# Side-chain preferences at an antibody interface with an Actinomycetes cysteine methyltransferase

The antibody Fv studied here covers a largely helical surface of a cysteine methyltransferase from Actinomycetes, together with the adjoining loops. The heavy chain (HC) lies across the N-terminal helix and a neighbouring helix, reaching the C-terminal tail. The light chain (LC) shares that neighbouring helix and extends over a stretch rich in histidines and charged residues.

Target sequence: MDREEYVERVLSLVERIPAGRVTTYGALAEAVGVGGPRQVGTVMATYGGPVPWWRVVHADGRLAHEEDDDAARQHHLGEGTPFRPSGKVDMKQAMWWPDVLSAEPGPLLP

Starting Fv: VH: EVQLVQSGAEVKKPGASVKVSCKASGYTFTSYIIHWVRQAPGQGLEWIGGIFPLLGKAYYRRKFQGRVTMTADTSTSTVYMELSSLRSEDTAVYYCARPEVNLLTLVIYLEYWGQGTLVTVSS VL: DVQVTQSPSSLSASVGDRVTITCRSSQSPPSEEDIMYLSWYLHKPGKAPQLLIYDASTRASGVPDRFSGSGSGTDFTLTISSLQPEDFATYYCLQNYGFKYTFGQGTKVEIK

A model of the two together, with the target as the first chain:
Amino acid sequence: MDREEYVERVLSLVERIPAGRVTTYGALAEAVGVGGPRQVGTVMATYGGPVPWWRVVHADGRLAHEEDDDAARQHHLGEGTPFRPSGKVDMKQAMWWPDVLSAEPGPLLP
Amino acid sequence: EVQLVQSGAEVKKPGASVKVSCKASGYTFTSYIIHWVRQAPGQGLEWIGGIFPLLGKAYYRRKFQGRVTMTADTSTSTVYMELSSLRSEDTAVYYCARPEVNLLTLVIYLEYWGQGTLVTVSS
Amino acid sequence: DVQVTQSPSSLSASVGDRVTITCRSSQSPPSEEDIMYLSWYLHKPGKAPQLLIYDASTRASGVPDRFSGSGSGTDFTLTISSLQPEDFATYYCLQNYGFKYTFGQGTKVEIK
Repeated sequence: MDREEYVERVLSLVERIPAGRVTTYGALAEAVGVGGPRQVGTVMATYGGPVPWWRVVHADGRLAHEEDDDAARQHHLGEGTPFRPSGKVDMKQAMWWPDVLSAEPGPLLP
Repeated sequence: EVQLVQSGAEVKKPGASVKVSCKASGYTFTSYIIHWVRQAPGQGLEWIGGIFPLLGKAYYRRKFQGRVTMTADTSTSTVYMELSSLRSEDTAVYYCARPEVNLLTLVIYLEYWGQGTLVTVSS
Repeated sequence: DVQVTQSPSSLSASVGDRVTITCRSSQSPPSEEDIMYLSWYLHKPGKAPQLLIYDASTRASGVPDRFSGSGSGTDFTLTISSLQPEDFATYYCLQNYGFKYTFGQGTKVEIK
């Protein structure tokens, strides 16, 4: 799988995460079938800005790239994502499992 | 070879808008983010935002949100950055830059830069 | 936003001097998926910035051996082992954190 195809597969999956739902770096890596969660993390750090990047979280429900402005948290508040009292995403309610067939290259949503 | 060639210098009055172009060549245009960075006189480099031409979608540093718009034209392999409601502090050299990313070694850096476009905002 | 602070803001040096510039980030990556990279750039008036060091310590292609980078976490250093006439410039560290980029304020290296 070349670099461009890998990036498109990861981003295609991220674009399909429903509002109010999340997935993990590890689940994305598993669905793509190559690489690991760090490689998905590198794709998100390179290309994540224009996609629903806040819907990709750590396995324990911690938000990606927490910043002083709480940008990810504000997106989730607008989408109704369930949170635990700790401030982490309630993964039991919010986790969305990407399908391996969904990882195939396809049109990226505008 | 990768090249980023920018439009020429601009002189604008306060309150106007400016649109700077960056024409890319030597690589698959839709496969990379293009970033914009500026340097005001006597100041350091400041990141403005980036655009992914494949999606035609951009994202901006919060400071510029609402005043900057980035677009891409895949037919000409050109990105544009438009900055509105210009003020004197927007006087700067504006650069486009393309990152290199290596997914095997997991590294990202800004390797390729345009030549810069001077935008002067004066009464 | 991540804050990135360089030290010193300027320095005067002679050809042959050893020069050290530091860069401090307000954050270190909390986990392996929280991608955070640091790179160093040289910038001369009228020229585009030039990459020197990426991934904290790796020299870019064509960069002379006198340039080296080190550090991890929040503290990073660019060293020029023996300053040459072409090295008088302003140096910037750049940190990307989750698709956002933050430059240090720059370090101007001037001839003494």

All structures and changes in binding described here come from prediction, not experiment. Numbering is sequential along each chain. Binder residues carry the prefix HC or LC, and unprefixed residues belong to the target. Each design is compared with its parent, the best design up to that point.

## 1. HC L106→G

HC L106→G, in CDR-H3, gives a far poorer predicted binder. The leucine rests against R38 and Q39, and without it the Fv cannot be placed reliably. Glycine probably both removes this packing and loosens the loop. Leucine stays.

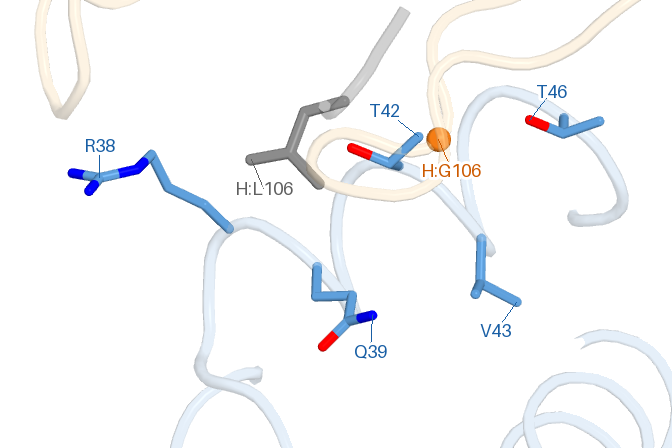
HC L106→G, overlaid on the parent's pose near R38 and Q39, with the old side chain gray, the new one orange and target residues blue. Here and below, any dashes link polar atoms that lie close in one sampled model; the text follows the consensus of the predictions, so the two can differ.

## 2. HC K57→R

HC K57→R, in CDR-H2, is expected to enhance affinity and is carried forward. Arginine preserves lysine's salt bridge to E15 and its packing against P50, while adding a hydrogen bond to the P50 backbone. HC F52 also gains contact with P50. The broad guanidinium group plausibly serves an acid and a backbone carbonyl at once better than a single amine can.

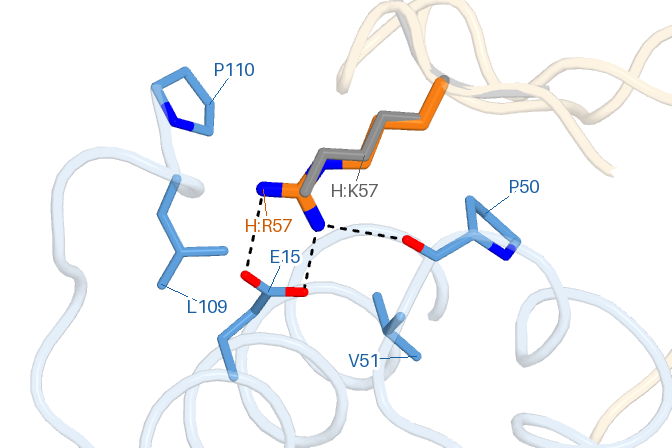
HC K57→R beside E15, P50 and L109.

## 3. HC L54→K

The predicted effect of HC L54→K, in CDR-H2, is positive, making this the new parent. Leucine lay against E8, whereas lysine leans on L108; elsewhere, LC E32 loses contact with R38. Lysine may suit this mixed site because its methylene groups can pack while its charge complements the nearby acid.

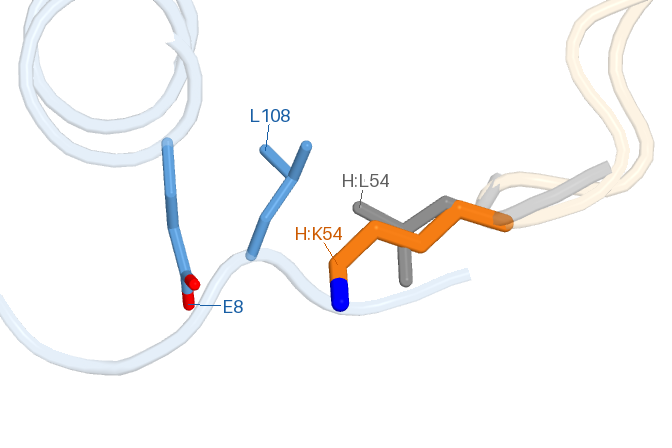
HC L54→K with E8 and L108.

## 4. HC F52→Y

HC F52→Y, in CDR-H2, leaves predicted binding essentially unchanged and is not adopted. Either ring meets Y47 and P50, and tyrosine also reaches L11. HC S31 gains a backbone hydrogen bond with R3, while HC I108 leaves T46. The hydroxyl appears tolerated but dispensable.

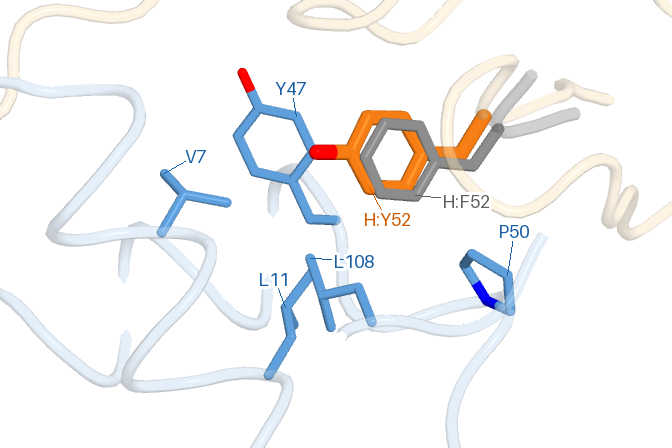
HC F52→Y among L11, Y47 and P50.

## 5. HC Y59→R

With HC Y59→R, in CDR-H2, the modelled interface deteriorates sharply, so tyrosine is retained. Its ring lies on G49 and P50, a loop surface that probably favors a flat partner over a flexible cation. The variant has no dependable pose from which to read new contacts.

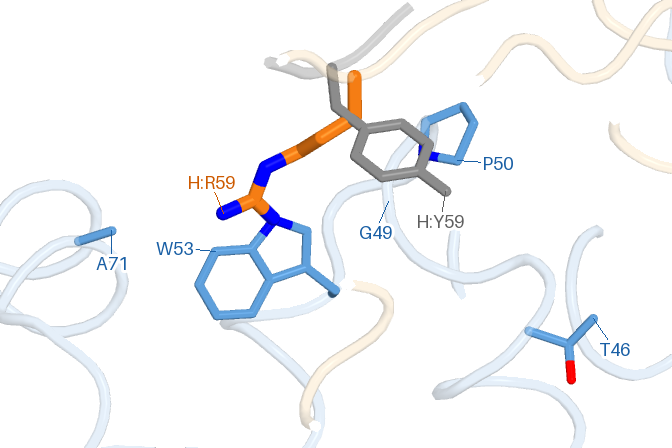
HC Y59→R near G49, P50 and W53.

## 6. HC R57→N and LC F99→N

Combining HC R57→N with LC F99→N, in CDR-L3, is expected to reduce affinity greatly, and both are discarded. In the parent, the arginine engages E15 and P50, while the phenylalanine covers G48, G49, W53 and H65. Asparagine offers neither the charge nor the aromatic surface. The resulting pose is uncertain, and this design alone cannot apportion the loss.

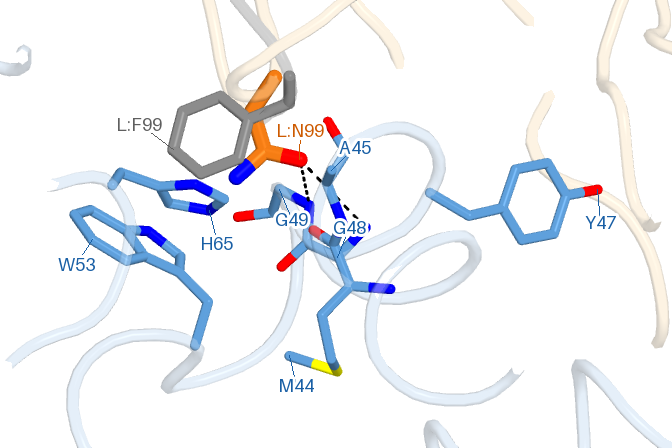
LC F99→N with G48, G49, W53 and H65.

## 7. HC S31→G and LC Y37→Q

HC S31→G in CDR-H1 and LC Y37→Q in CDR-L1 together yield a better predicted binder, which becomes the parent. Glycine gives up serine's hydrogen bond and packing with E4, keeps the backbone hydrogen bond to Y47 and adds another to R3. The LC tyrosine only grazed R38 and T42, and glutamine makes no lasting contact.

Elsewhere, HC F52 meets L11 and LC E32 returns to R38, while HC I108 leaves T46. Glycine may let the backbone settle more favorably, but neither mutation is tested alone, so the gain belongs to the pair.

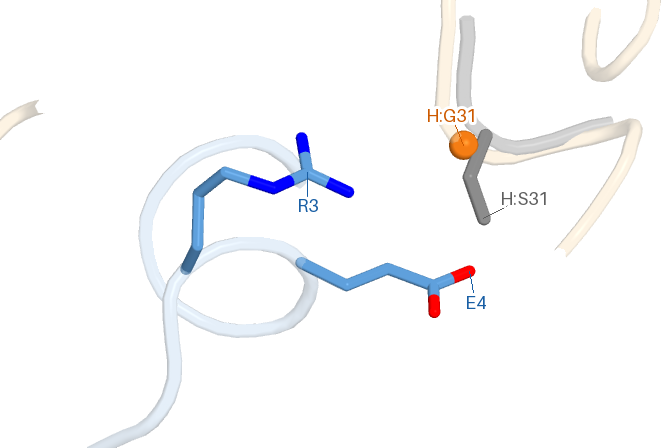
HC S31→G beside R3 and E4.

## 8. HC F52→G and LC S31→P

For HC F52→G with LC S31→P, in CDR-L1, the predicted effect is strongly negative, and the parent stands. Glycine scarcely reaches P50, where the ring spanned L11, Y47 and P50. Proline exchanges serine's hydrogen bond to R62 for packing against H58 and R62. Contacts from HC R57 to L109, LC V2 to D68 and LC Q27 to E67 also suffer. Lost aromatic packing is a likely cause, although proline's rigidity may contribute.

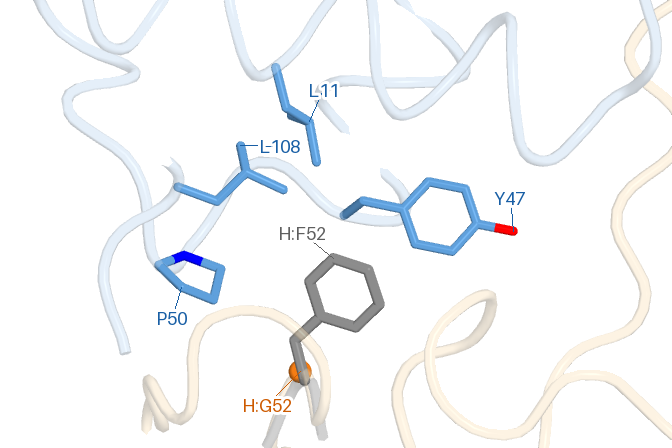
HC F52→G among L11, Y47 and P50.

## 9. HC L55→I

HC L55→I, in CDR-H2, is predicted to be neutral and is not kept. Isoleucine maintains contact with L108 and extends to L109. HC K54 meets E8, but LC D34 approaches the like-charged E67 and LC V2 loses its packing with D68. The target's tail seems to accept either aliphatic shape.

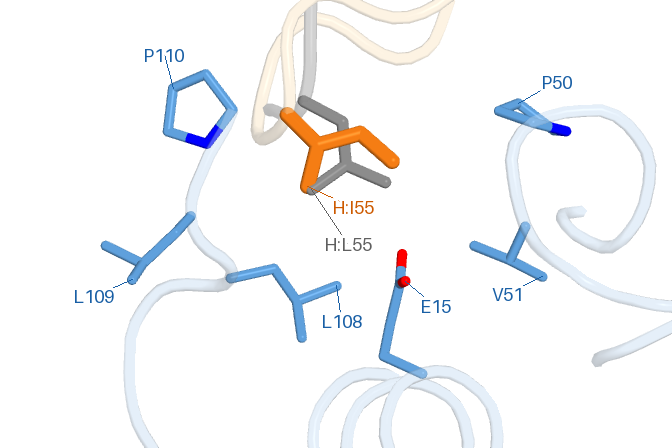
HC L55→I near L108, L109 and P110.

## 10. HC I33→D

HC I33→D, in CDR-H1, makes a poorer predicted binder and is dropped. Isoleucine sits against Y47, whereas aspartate merely brushes T46 and Y47. New contacts from HC L55 to P50 and LC S31 to H58 do not compensate. The carboxylate probably pays a desolvation cost without finding a charged partner.

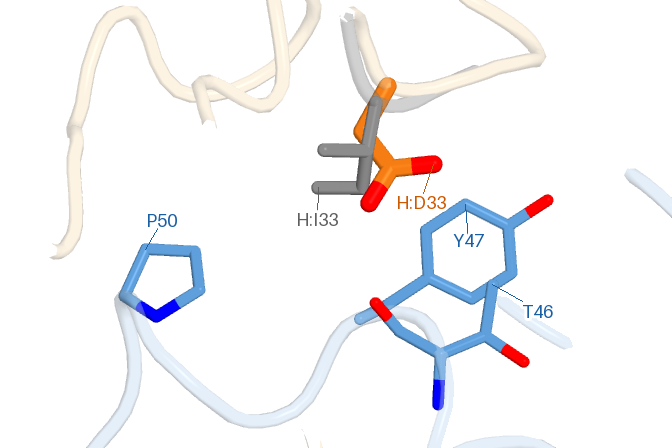
HC I33→D beside T46 and Y47.

## 11. LC G98→H

Predicted affinity holds roughly level with LC G98→H, in CDR-L3, so glycine remains. Histidine packs against W53 and H65, where glycine hardly reached A45 and H65. Across the interface, L108 passes from HC K54 and HC L55 to HC L103 and HC L104, and HC R57 loses its hydrogen bond to L109. This rearrangement may offset the local gain.

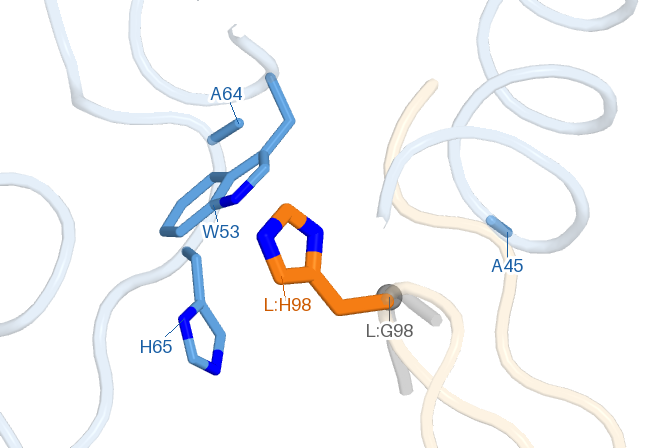
LC G98→H with A45, W53 and H65.

## 12. HC R57→S and LC E32→D

The modelled interface deteriorates when HC R57→S accompanies LC E32→D, in CDR-L1, and neither is retained. Serine still touches P50 but loses the E15 salt bridge and the hydrogen bonds to the P50 and L109 backbones. Aspartate keeps glutamate's packing with R38 and adds a backbone hydrogen bond. The contacts implicate the missing arginine, though the pairing prevents a firm assignment.

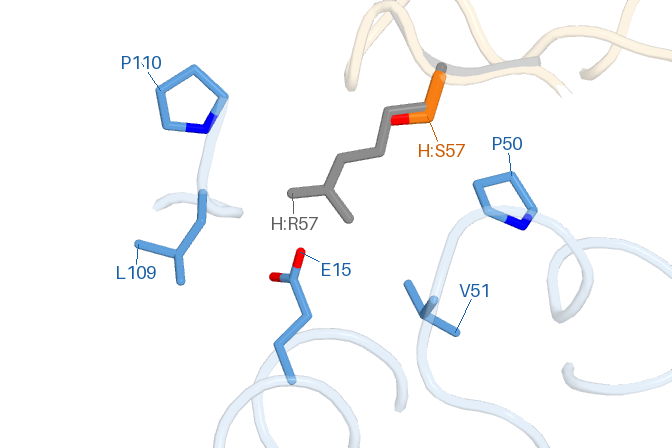
HC R57→S near E15, P50 and L109.

## 13. HC Y32→K and LC D34→S

HC Y32→K in CDR-H1, paired with LC D34→S in CDR-L1, is expected to reduce affinity, leaving the parent in place. Tyrosine's packing against R3 gives way to a positive charge beside that arginine. Serine keeps aspartate's hydrogen bond to H58 but forfeits the R62 salt bridge. HC F52 also leaves L11. Either electrostatic change could outweigh the hydrogen bonds gained elsewhere with R3, H58 and R62.

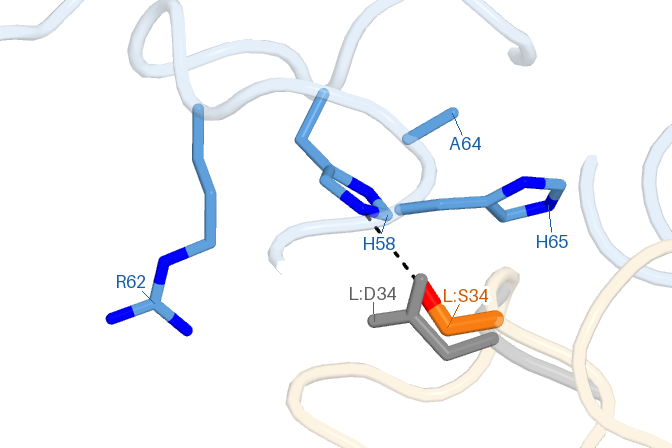
LC D34→S beside H58 and R62.

## 14. HC L103→I

HC L103→I, in CDR-H3, has no appreciable predicted effect, and leucine is kept. Isoleucine still meets Y6 and V43, loses R3 and T42, and replaces a backbone hydrogen bond to Q39 with packing. The salt bridge from HC R62 to D69 also disappears. The contacts do not explain why these losses cost so little.

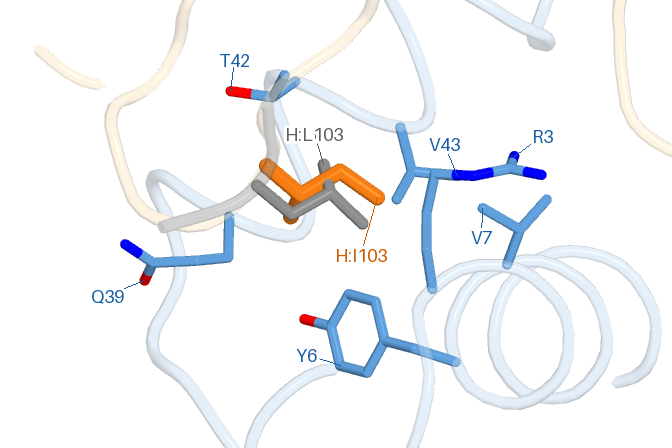
HC L103→I among Y6, Q39, T42 and V43.

## 15. HC R57→N

On its own, HC R57→N has a negative predicted effect and is not adopted. Asparagine preserves the packing and hydrogen bond with P50 but loses E15 and L109, suggesting that arginine's length and charge matter. The decline is smaller than in design 6, which points to an additional cost from LC F99→N there, although the parents differ.

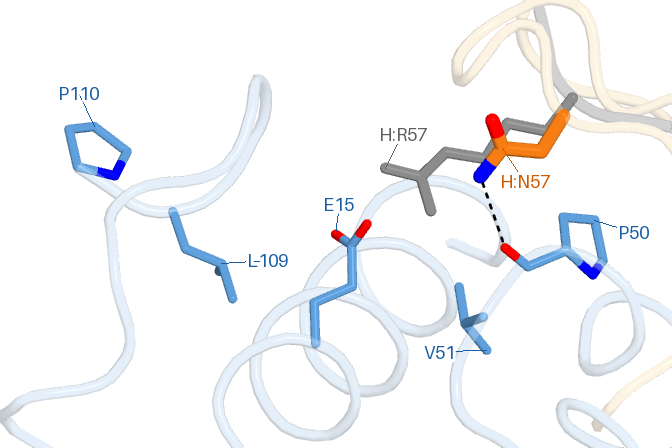
HC R57→N with E15, P50 and L109.

## The resulting Fv and the target's preferences

Design 7 is the best overall and a far better predicted binder than the starting Fv. It carries HC S31→G, HC L54→K, HC K57→R and LC Y37→Q. In the final model, HC K54 also forms a salt bridge with E8.

Final Fv: VH: EVQLVQSGAEVKKPGASVKVSCKASGYTFTGYIIHWVRQAPGQGLEWIGGIFPKLGRAYYRRKFQGRVTMTADTSTSTVYMELSSLRSEDTAVYYCARPEVNLLTLVIYLEYWGQGTLVTVSS VL: DVQVTQSPSSLSASVGDRVTITCRSSQSPPSEEDIMQLSWYLHKPGKAPQLLIYDASTRASGVPDRFSGSGSGTDFTLTISSLQPEDFATYYCLQNYGFKYTFGQGTKVEIK

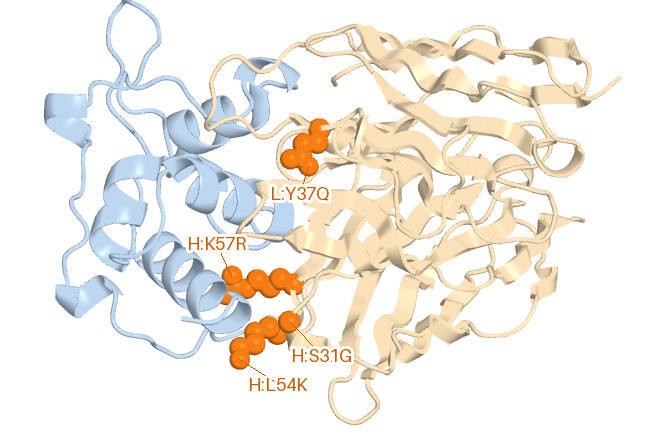
The final complex, with the target pale blue, the binder pale orange and side chains that differ from the start as orange spheres.

The predictions favor nonpolar cover over the segment from Y47 to P50: an aliphatic residue at HC 33 and an aromatic ring at HC 59. Paired mutations suggest that rings matter at HC 52 and LC 99 too. Leucine at HC 106 is favored against R38 and Q39. Around this core, the models prefer complementary charge, with arginine at HC 57 for E15, lysine at HC 54 near E8 and, less certainly, aspartate at LC 34 for R62. Glycine at HC 31 and glutamine at LC 37 are supported only as a pair.

Conservative exchanges at HC 52, HC 55 and HC 103 bring no predicted benefit. The changes to avoid are stripping or charging the nonpolar core, shortening HC R57 and, probably, placing a positive charge beside R3.